The target is a SWIM-type domain-containing protein from Flavobacteriaceae, and the sequence used here may be just one of its domains. The site is a largely helical surface with adjoining loops, where hydrophobic side chains lie among polar and charged ones.

Target sequence: MEKSIAIKSSSSEGIYNVVFKIDKDLISINCNCQAGIMKTLCKHRLDLINGDVSAILDEADISKLTEFLNLIEKSKIPNLYLELNRIESEIKRLNTLKTKMRKEIGFMFSNGF

Starting binder, a 67-residue minibinder: NLSAKDMKQLVDEAADVAEQRGISPEDRELLKNRFPGIFRAYAAAGASKSEIFEKMVGRVENFLAQN

Co-folded model of the target and the binder:
């Protein structure tokens, strides 16, 4: 089974196609954007699997998405996405710590140590 | 489409189910962050509140089965 959803780009006037395919219980999701062509994860696919329908050009395609969401929710993807979010939160925390350490070192350089 | 009141009710009920099933506070917060988008997508496709709730329970169960 294969279904295509046309979406509008948030950063350009372009239209992209996200293709959902099922072959023997194997789910694949491909986007013809530059990141998708380069085999890297793109925002277009992430937004769709998180239920963001705002970029979908044809409202009739929303039921295509939810049909695949029924299957995706049983896969490993939702839990991997939760782990990705946990990692991103830790990166934000570490970036804050880095900024604080750089500020402290800079203050010490200016005032003496 | 879901009203803000209905969305809050569904998210709160989902959080209660996840808590009852022993999911950690950290994991419950991560699950809750994803629920509003998913619930809105199902509602936009014509799902009722009860159908959305059933999908949520299934998601919580799948989370437990994979952890």
């Amino acid at each position: 089974m294969e279904k295509s959803i046309a979406i509008k780009s948030s950063s350009s006037e372009g239209i992209y196609n996200v293709v959902f395919k099922i072959d023997k219980d194997l789910i694949s999701i491909n986007c013809n954007c530059q990141a998708g062509i380069m085999k890297t994860l793109c925002k277009h696919r992430l937004d769709l699997i998180n239920g963001d329908v705002s970029a979908i050009l044809d409202e009739a395609d929303i039921s295509k998405l939810t049909e695949f969401l029924n299957l995706i929710e049983k896969s490993k993807i939702p839990n991997l996405y939760l782990e990705l979010n946990r990692i991103e939160s830790e990166i934000k925390r570490l970036n804050t710590l880095k900024t604080k350490m750089r500020k402290e070192i800079g203050f010490m350089f200016s005032n003496g140590f | 489409n879901l009203s803000a009141k209905d969305m809050k009710q569904l998210v709160d009920e989902a959080a209660d189910v996840a808590e009852q099933r022993g999911i950690s506070p950290e994991d419950r917060e991560l699950l809750k962050n994803r629920f509003p988008g998913i619930f809105r997508a199902y509602a936009a496709a014509g799902a009722s509140k009860s159908e959305i709730f059933e999908k949520m329970v299934g998601r919580v169960e799948n989370f437990l089965a994979q952890n």

All structures here are predicted, and every verdict on binding is computed from those models rather than measured.

The binder meets the target with its second and third helices. Helix 2 stretches from target R86 and L82 past N50 to T66 and I62, while helix 3 faces target N70, E73 and the stretch from K74 to N79. Each step makes one or more substitutions in the best design so far and is compared with it.

Problem 1. Binder G37, in helix 2, only grazes target N50 and G51. What does G37S do?

Solution. The variant underperforms in silico and is dropped. It yields no reliable binding pose, so its contacts cannot be read. Glycine has no side chain, and one possibility is that even serine crowds this close approach to the target.

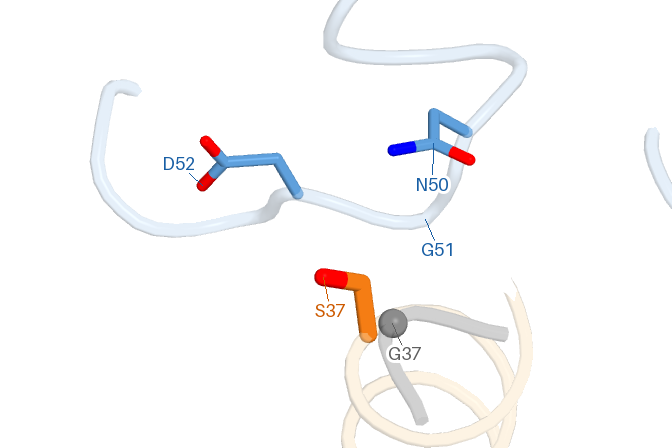
G37S beside target N50, G51 and D52, with the old side chain in gray, the new one in orange and target residues in blue. Throughout, dashed lines are the polar contacts of just the one model drawn; only those that persist from model to model count as bonds in the text.

Problem 2. Binder N67, the last residue of the chain, makes only faint contact with target N79. How does N67S fare?

Solution. The modelled interface improves, and N67S is carried forward. Serine touches N79 just as lightly. The backbone of binder F63 gains a hydrogen bond to N79, while binder Q66 loses its contacts with that residue. This small rearrangement does not clearly explain the gain.

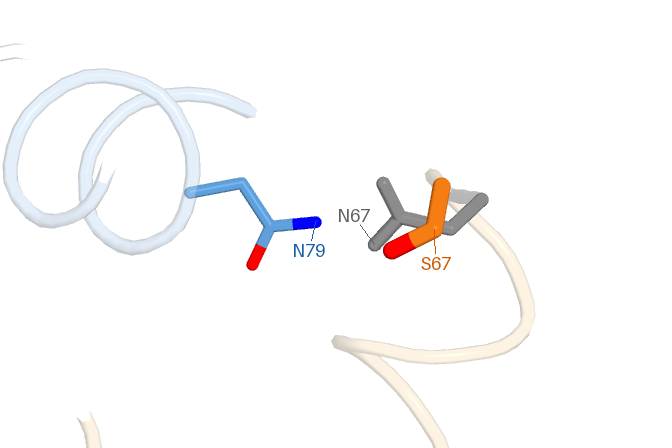
N67S with target N79.

Problem 3. Binder Y42, in helix 2, rests on target T66 and hydrogen-bonds to N70. What follows when Y42F removes its hydroxyl?

Solution. The modelled interface deteriorates, so tyrosine stays. Phenylalanine lies against target T66, L69 and N70 but cannot make the hydrogen bond. Elsewhere, binder R59 gains a salt bridge to target E73 and binder E26 loses one to target R86. In this setting, broader packing apparently fails to offset the lost polar contacts.

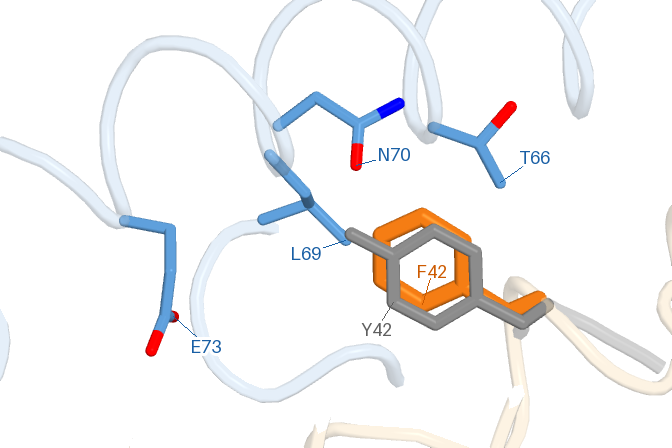
Y42F with target T66, L69, N70 and E73.

Problem 4. Binder R34, in helix 2, hydrogen-bonds to target N50 and the backbone of I49, lies against N50 and Y81, and forms a salt bridge with E73. What is the effect of R34Q?

Solution. This design underperforms in silico and is set aside. The shorter, neutral glutamine touches only target L82. The likely cost is arginine's polar network, which nothing here seems to replace.

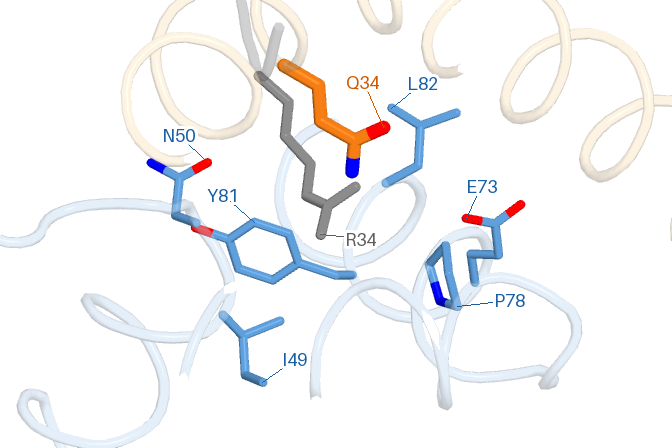
R34Q with target I49, N50, E73, P78, Y81 and L82.

Problem 5. In helix 2, binder L30 contacts target L82, N85 and R86, binder A41 sits against target G51, and binder A45 against target T66. What comes of combining L30Q, A41F and A45Q?

Solution. The modelled interface deteriorates sharply, with no dependable pose, and all three are discarded. Two closely packed alanines become much larger and a hydrophobic contact turns polar. Any of these could be responsible.

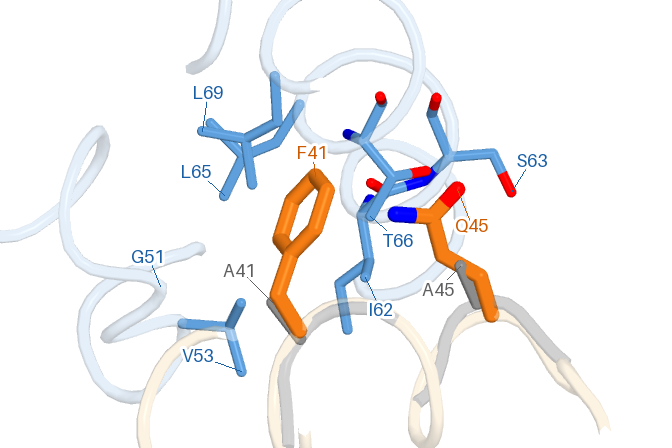
A41F and A45Q laid onto the earlier design's pose, with target G51, V53, I62, S63, L65, T66 and L69.

Problem 6. Binder D27 forms a salt bridge with target R86, and binder A44 touches target I62. In helix 3, binder R59 lies on target P78 and hydrogen-bonds to N79 and the backbone of E73. How do D27E, A44S and R59L perform together?

Solution. They underperform in silico by a wide margin, and none is kept. E27 has no consistent partner despite retaining the charge, S44 still touches I62, and L59 only rests against E73. The lost polar contacts at 27 and 59 are plausible causes, but this step cannot separate them.

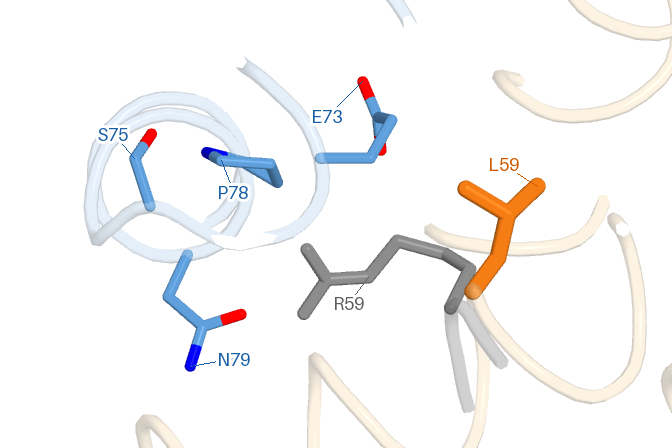
R59L with target E73, S75, P78 and N79.

Problem 7. Binder R34 engages target I49, N50, E73 and Y81, and binder Y42 contacts target T66 and N70. Binder G58, in helix 3, has no regular partner. What happens with R34Q, Y42F and G58S at once?

Solution. The trio outperforms the best design so far in silico, and all three are carried forward. Q34 hydrogen-bonds to the backbone of target P78 and touches L82, while F42 covers target T66, L69 and N70. S58 hydrogen-bonds to target E73, and binder K55 gains a salt bridge to it. Binder I38 loses its contacts with target N50 and L69.

R34Q and Y42F each did harm alone, so context matters. Perhaps helix 3 takes over E73 once R34 releases it, but G58S is not tested by itself and cannot be given the credit.

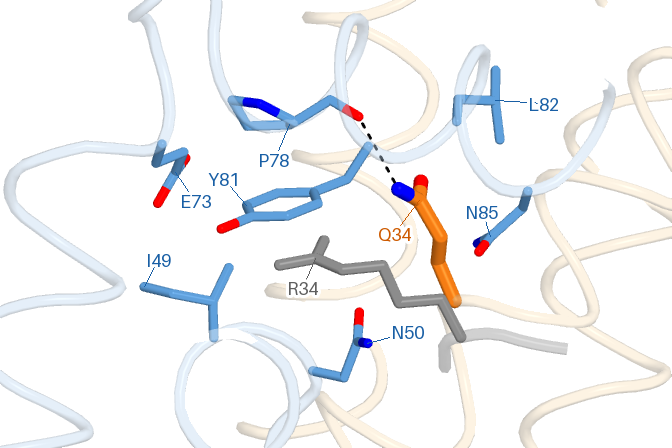
R34Q with target I49, N50, E73, P78, Y81, L82 and N85.

Problem 8. Binder Q9, in helix 1, makes no lasting target contact. Binder Q34 contacts target P78 and L82, and binder K55 hydrogen-bonds to target N70 and pairs with E73. What do Q9M, Q34L and K55A do?

Solution. The variant underperforms heavily in silico, giving no trustworthy pose, and is dropped. Neither leucine nor alanine can make side-chain hydrogen bonds, so two polar anchors may be lost at once. The share of each substitution is unknown.

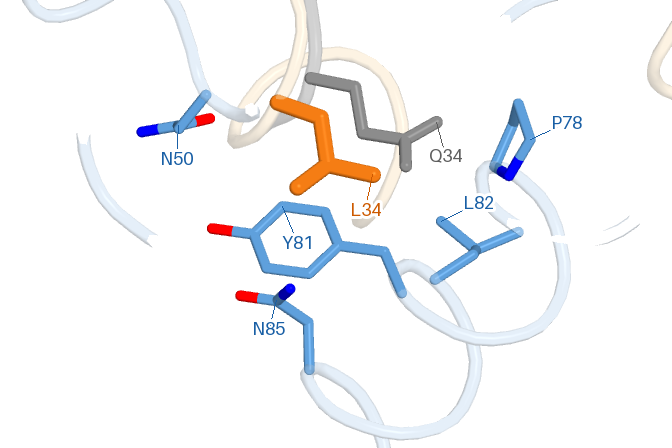
Q34L with target N50, P78, Y81, L82 and N85.

Problem 9. Binder F63, in helix 3, rests against target L82. How does the interface respond to the added hydroxyl of F63Y?

Solution. The modelled interface deteriorates, and phenylalanine remains. Tyrosine still touches L82, but its hydroxyl finds no hydrogen bond on the target, and binder L30 loses contact with target N85. An extra polar group may fit poorly beside this hydrophobic contact.

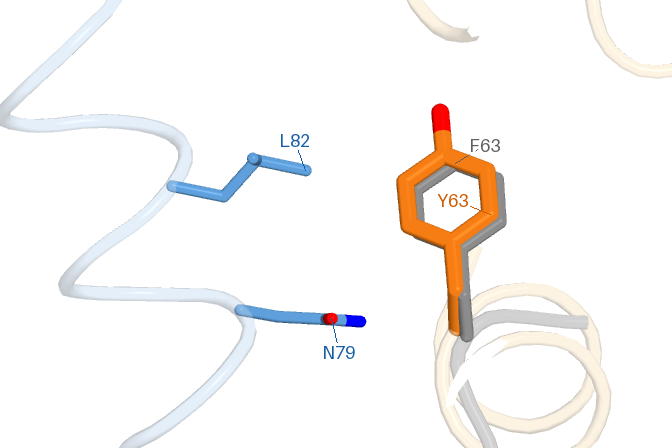
F63Y with target N79 and L82.

Problem 10. F63L replaces the same binder ring on target L82 with a smaller, branched hydrophobic side chain. What is the result?

Solution. Leucine underperforms in silico and is not kept. It contacts target P78 and N79 instead of L82. Binder Q34 also loses P78 and L82, and the salt bridge from binder K55 to target E73 disappears. Hydrophobicity alone seems insufficient without the ring's reach and shape.

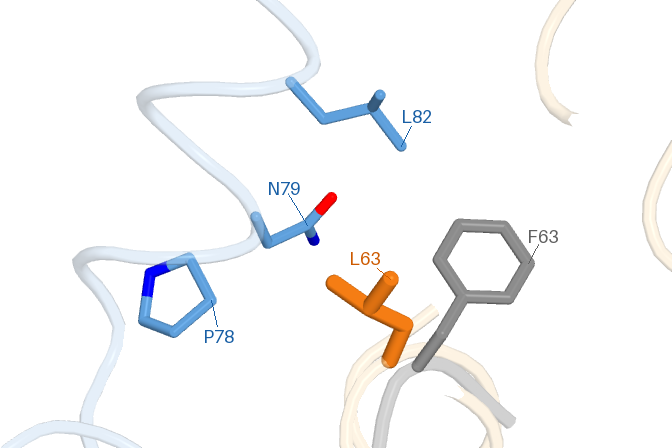
F63L with target P78, N79 and L82.

Problem 11. Binder R59 now lies along target P78 and hydrogen-bonds to its backbone and to N79. What does R59L do on its own?

Solution. The modelled interface deteriorates markedly, so arginine stays. Leucine touches only target E73, and binder Q34 loses its own bond to P78. Arginine probably suits this spot because its long chain can pack on the proline while its tip donates hydrogen bonds.

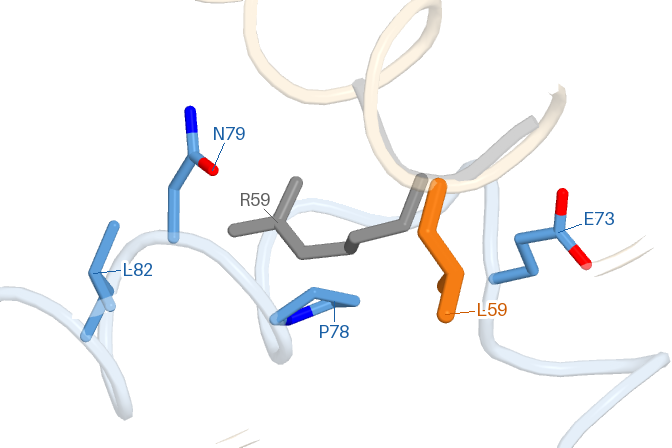
R59L with target E73, P78, N79 and L82.

Problem 12. Binder P36 sits within helix 2 and has no persistent contact with the target. What is the effect of P36A?

Solution. The variant outperforms the best design so far in silico by a large margin, and P36A is carried forward. Alanine makes no persistent contact either. Binder A44 gains target V53, and binder S58 loses its bond to target E73, shifts that hardly explain so large a gain. Proline lacks the backbone NH needed for helical hydrogen bonding, so alanine may let helix 2 take a more regular shape.

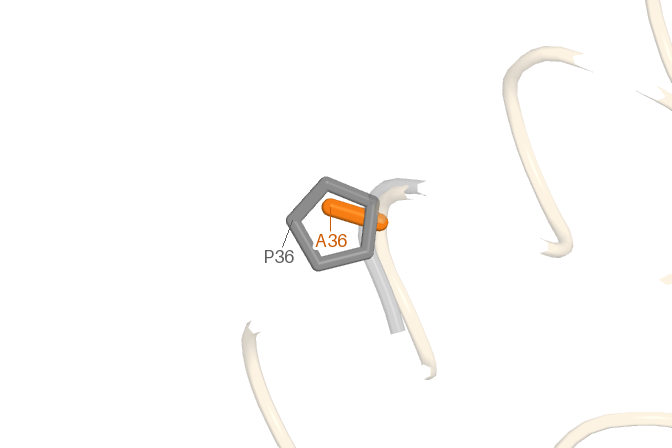
P36A, with no target residue close enough to be drawn.

Problem 13. Binder F63 still rests on target L82. How does the small, polar replacement F63N compare?

Solution. It underperforms in silico and is discarded. Asparagine hydrogen-bonds to target N79 but leaves L82. Binder R59 loses its bonds to target P78 and N79 and turns to E73, which loses its salt bridge with binder K55. The new bond appears to be a poor exchange for the ring's packing.

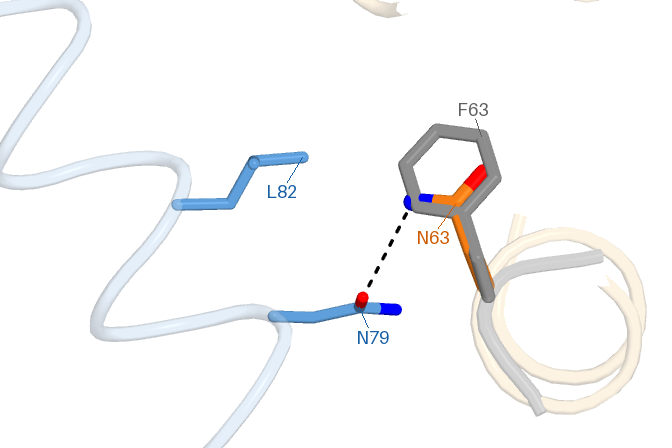
F63N with target N79 and L82.

Problem 14. With A36 in place, binder R59 contacts target P78 and N79 as before. What does R59L do in this background?

Solution. Again the modelled interface deteriorates steeply, and R59 is retained. Leucine touches only target E73. Binder R40 loses a hydrogen bond to the backbone of target N50, and binder A44 loses target V53, although binder S58 regains E73. The repeat strengthens the inference that arginine's reach and hydrogen bonds matter here.

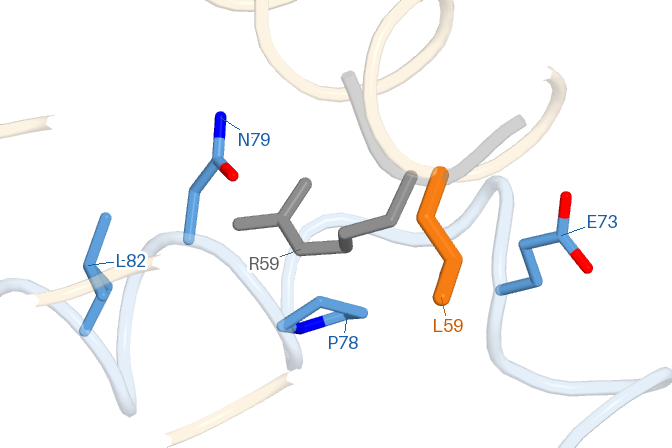
R59L with target E73, P78, N79 and L82.

Problem 15. Binder F42 covers target T66, L69 and N70. Binder N62 hydrogen-bonds to the backbone of target E73 and touches K74, and binder S67 brushes target N79. How do F42I, N62H and S67Y fare?

Solution. Together they underperform badly in silico and are dropped. No credible pose emerges. Losing the ring at 42 or adding bulk at 62 and 67 could each disturb the fit, but there are no contacts to decide between them.

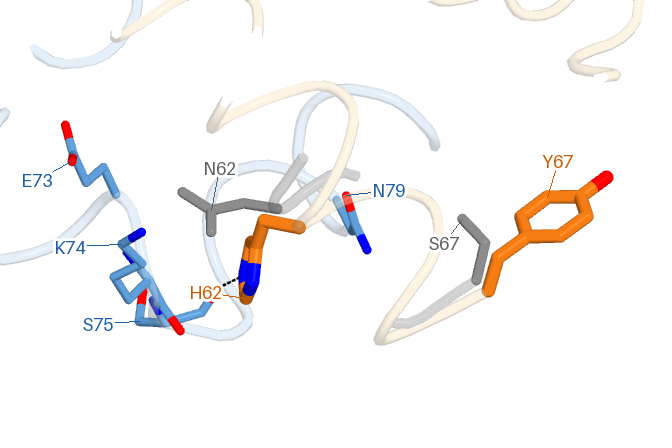
N62H and S67Y with target E73, K74, S75 and N79.

Problem 16. Binder R40 hydrogen-bonds to the backbone of target N50, binder A44 touches target V53 and I62, and binder K55 engages target N70 and E73. What follows from R40S, A44L and K55Y?

Solution. The modelled interface deteriorates greatly, and none is kept. S40 just skims target G51, and L44 retains only I62. Y55 lies against target N70 and E73 and hydrogen-bonds to E73 and the backbone of L69, but has no positive charge. Binder R59 leaves its bonds with target P78 and N79 for E73, and binder E26 loses target R86. Drawing R59 away may contribute, though no single substitution can be blamed.

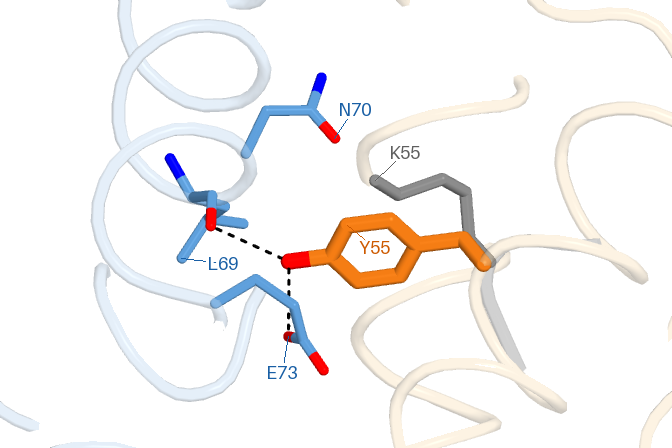
K55Y with target L69, N70 and E73.

Problem 17. Binder Q34 hydrogen-bonds to the backbone of target P78 and touches L82. What does Q34I do?

Solution. Isoleucine underperforms by a long way in silico, so glutamine stays. The new side chain touches only target Y81, and the salt bridges from binder E26 to target R86 and from binder K55 to target E73 both vanish. Position 34 seems to need a flexible hydrogen-bond donor, which arginine and glutamine provide and isoleucine and leucine do not.

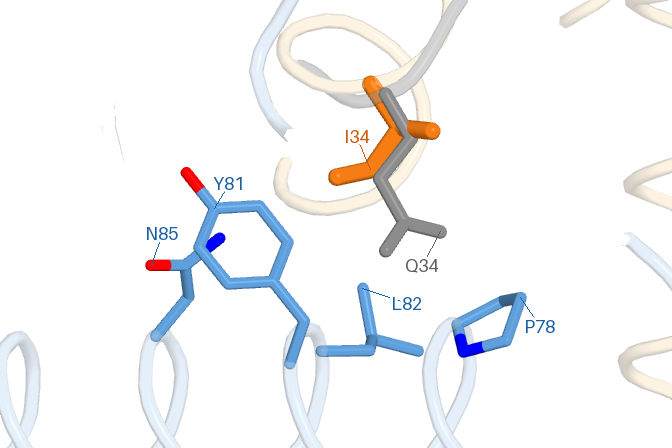
Q34I with target P78, Y81, L82 and N85.

Problem 18. Binder L31 touches target L82, binder G37 grazes target N50 and G51, and binder F42 covers target T66, L69 and N70. What comes of L31Y, G37P and F42W?

Solution. The modelled interface deteriorates severely, leaving no reliable pose, and the variant is discarded. A proline within helix 2 could distort it, and the larger aromatics could crowd the target. The effects cannot be separated.

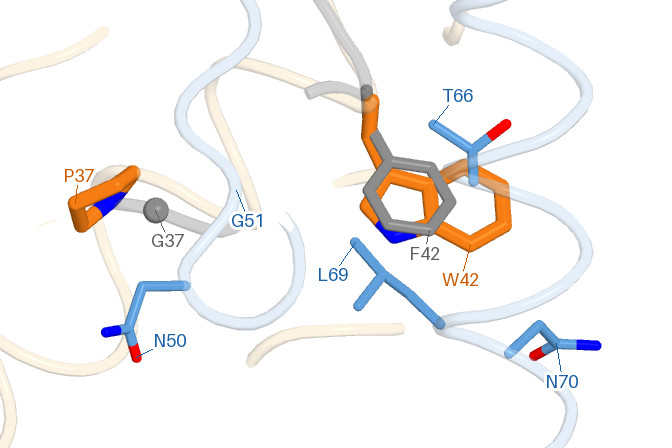
F42W and G37P with target N50, G51, T66, L69 and N70.

The best design overall comes from step 12 and carries R34Q, P36A, Y42F, G58S and N67S. It far outperforms the starting binder in silico, and its interface is predicted with confidence.

Final sequence: NLSAKDMKQLVDEAADVAEQRGISPEDRELLKNQFAGIFRAFAAAGASKSEIFEKMVSRVENFLAQS

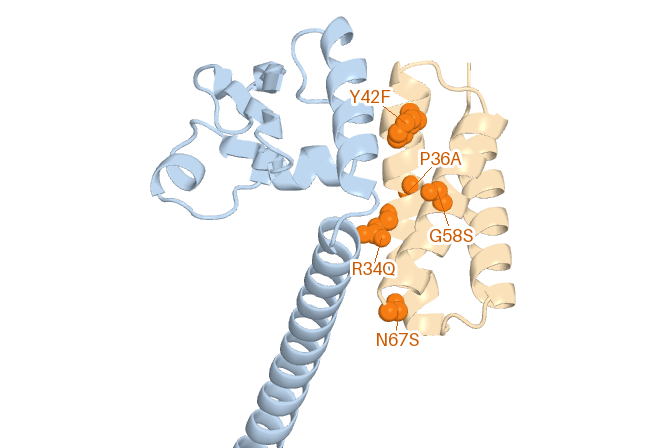
The final complex, with the target in pale blue, the binder in pale orange and side chains that differ from the start as orange spheres.

The predictions favor a binder that surrounds target L82 with hydrophobic side chains and supplies hydrogen bonds nearby. The best-supported choices are arginine at binder position 59, reaching target P78 and N79, and phenylalanine at 63, which is preferred to tyrosine, leucine and asparagine. Position 34 favors a flexible polar donor. Glutamine there and phenylalanine at 42, over target T66, L69 and N70, are favored as a set with S58, although neither helps alone.

Other contacts are present in the final model but not tested singly. Binder L30 and L31 join the packing on target L82, acidic E26 and D27 pair with target R86, and basic K55 meets target N70 and E73. Binder R40, N62 and Q66 hydrogen-bond to the target's backbone, and small A41 and A44 fit against target G51, V53 and I62.

The predictions also favor alanine over proline at binder position 36 and glycine over serine at 37. They argue against aliphatic replacements at 34 and 59 and, less firmly because those substitutions came in groups, against losing the charge at 55 or adding bulk where helix 2 lies close to the target.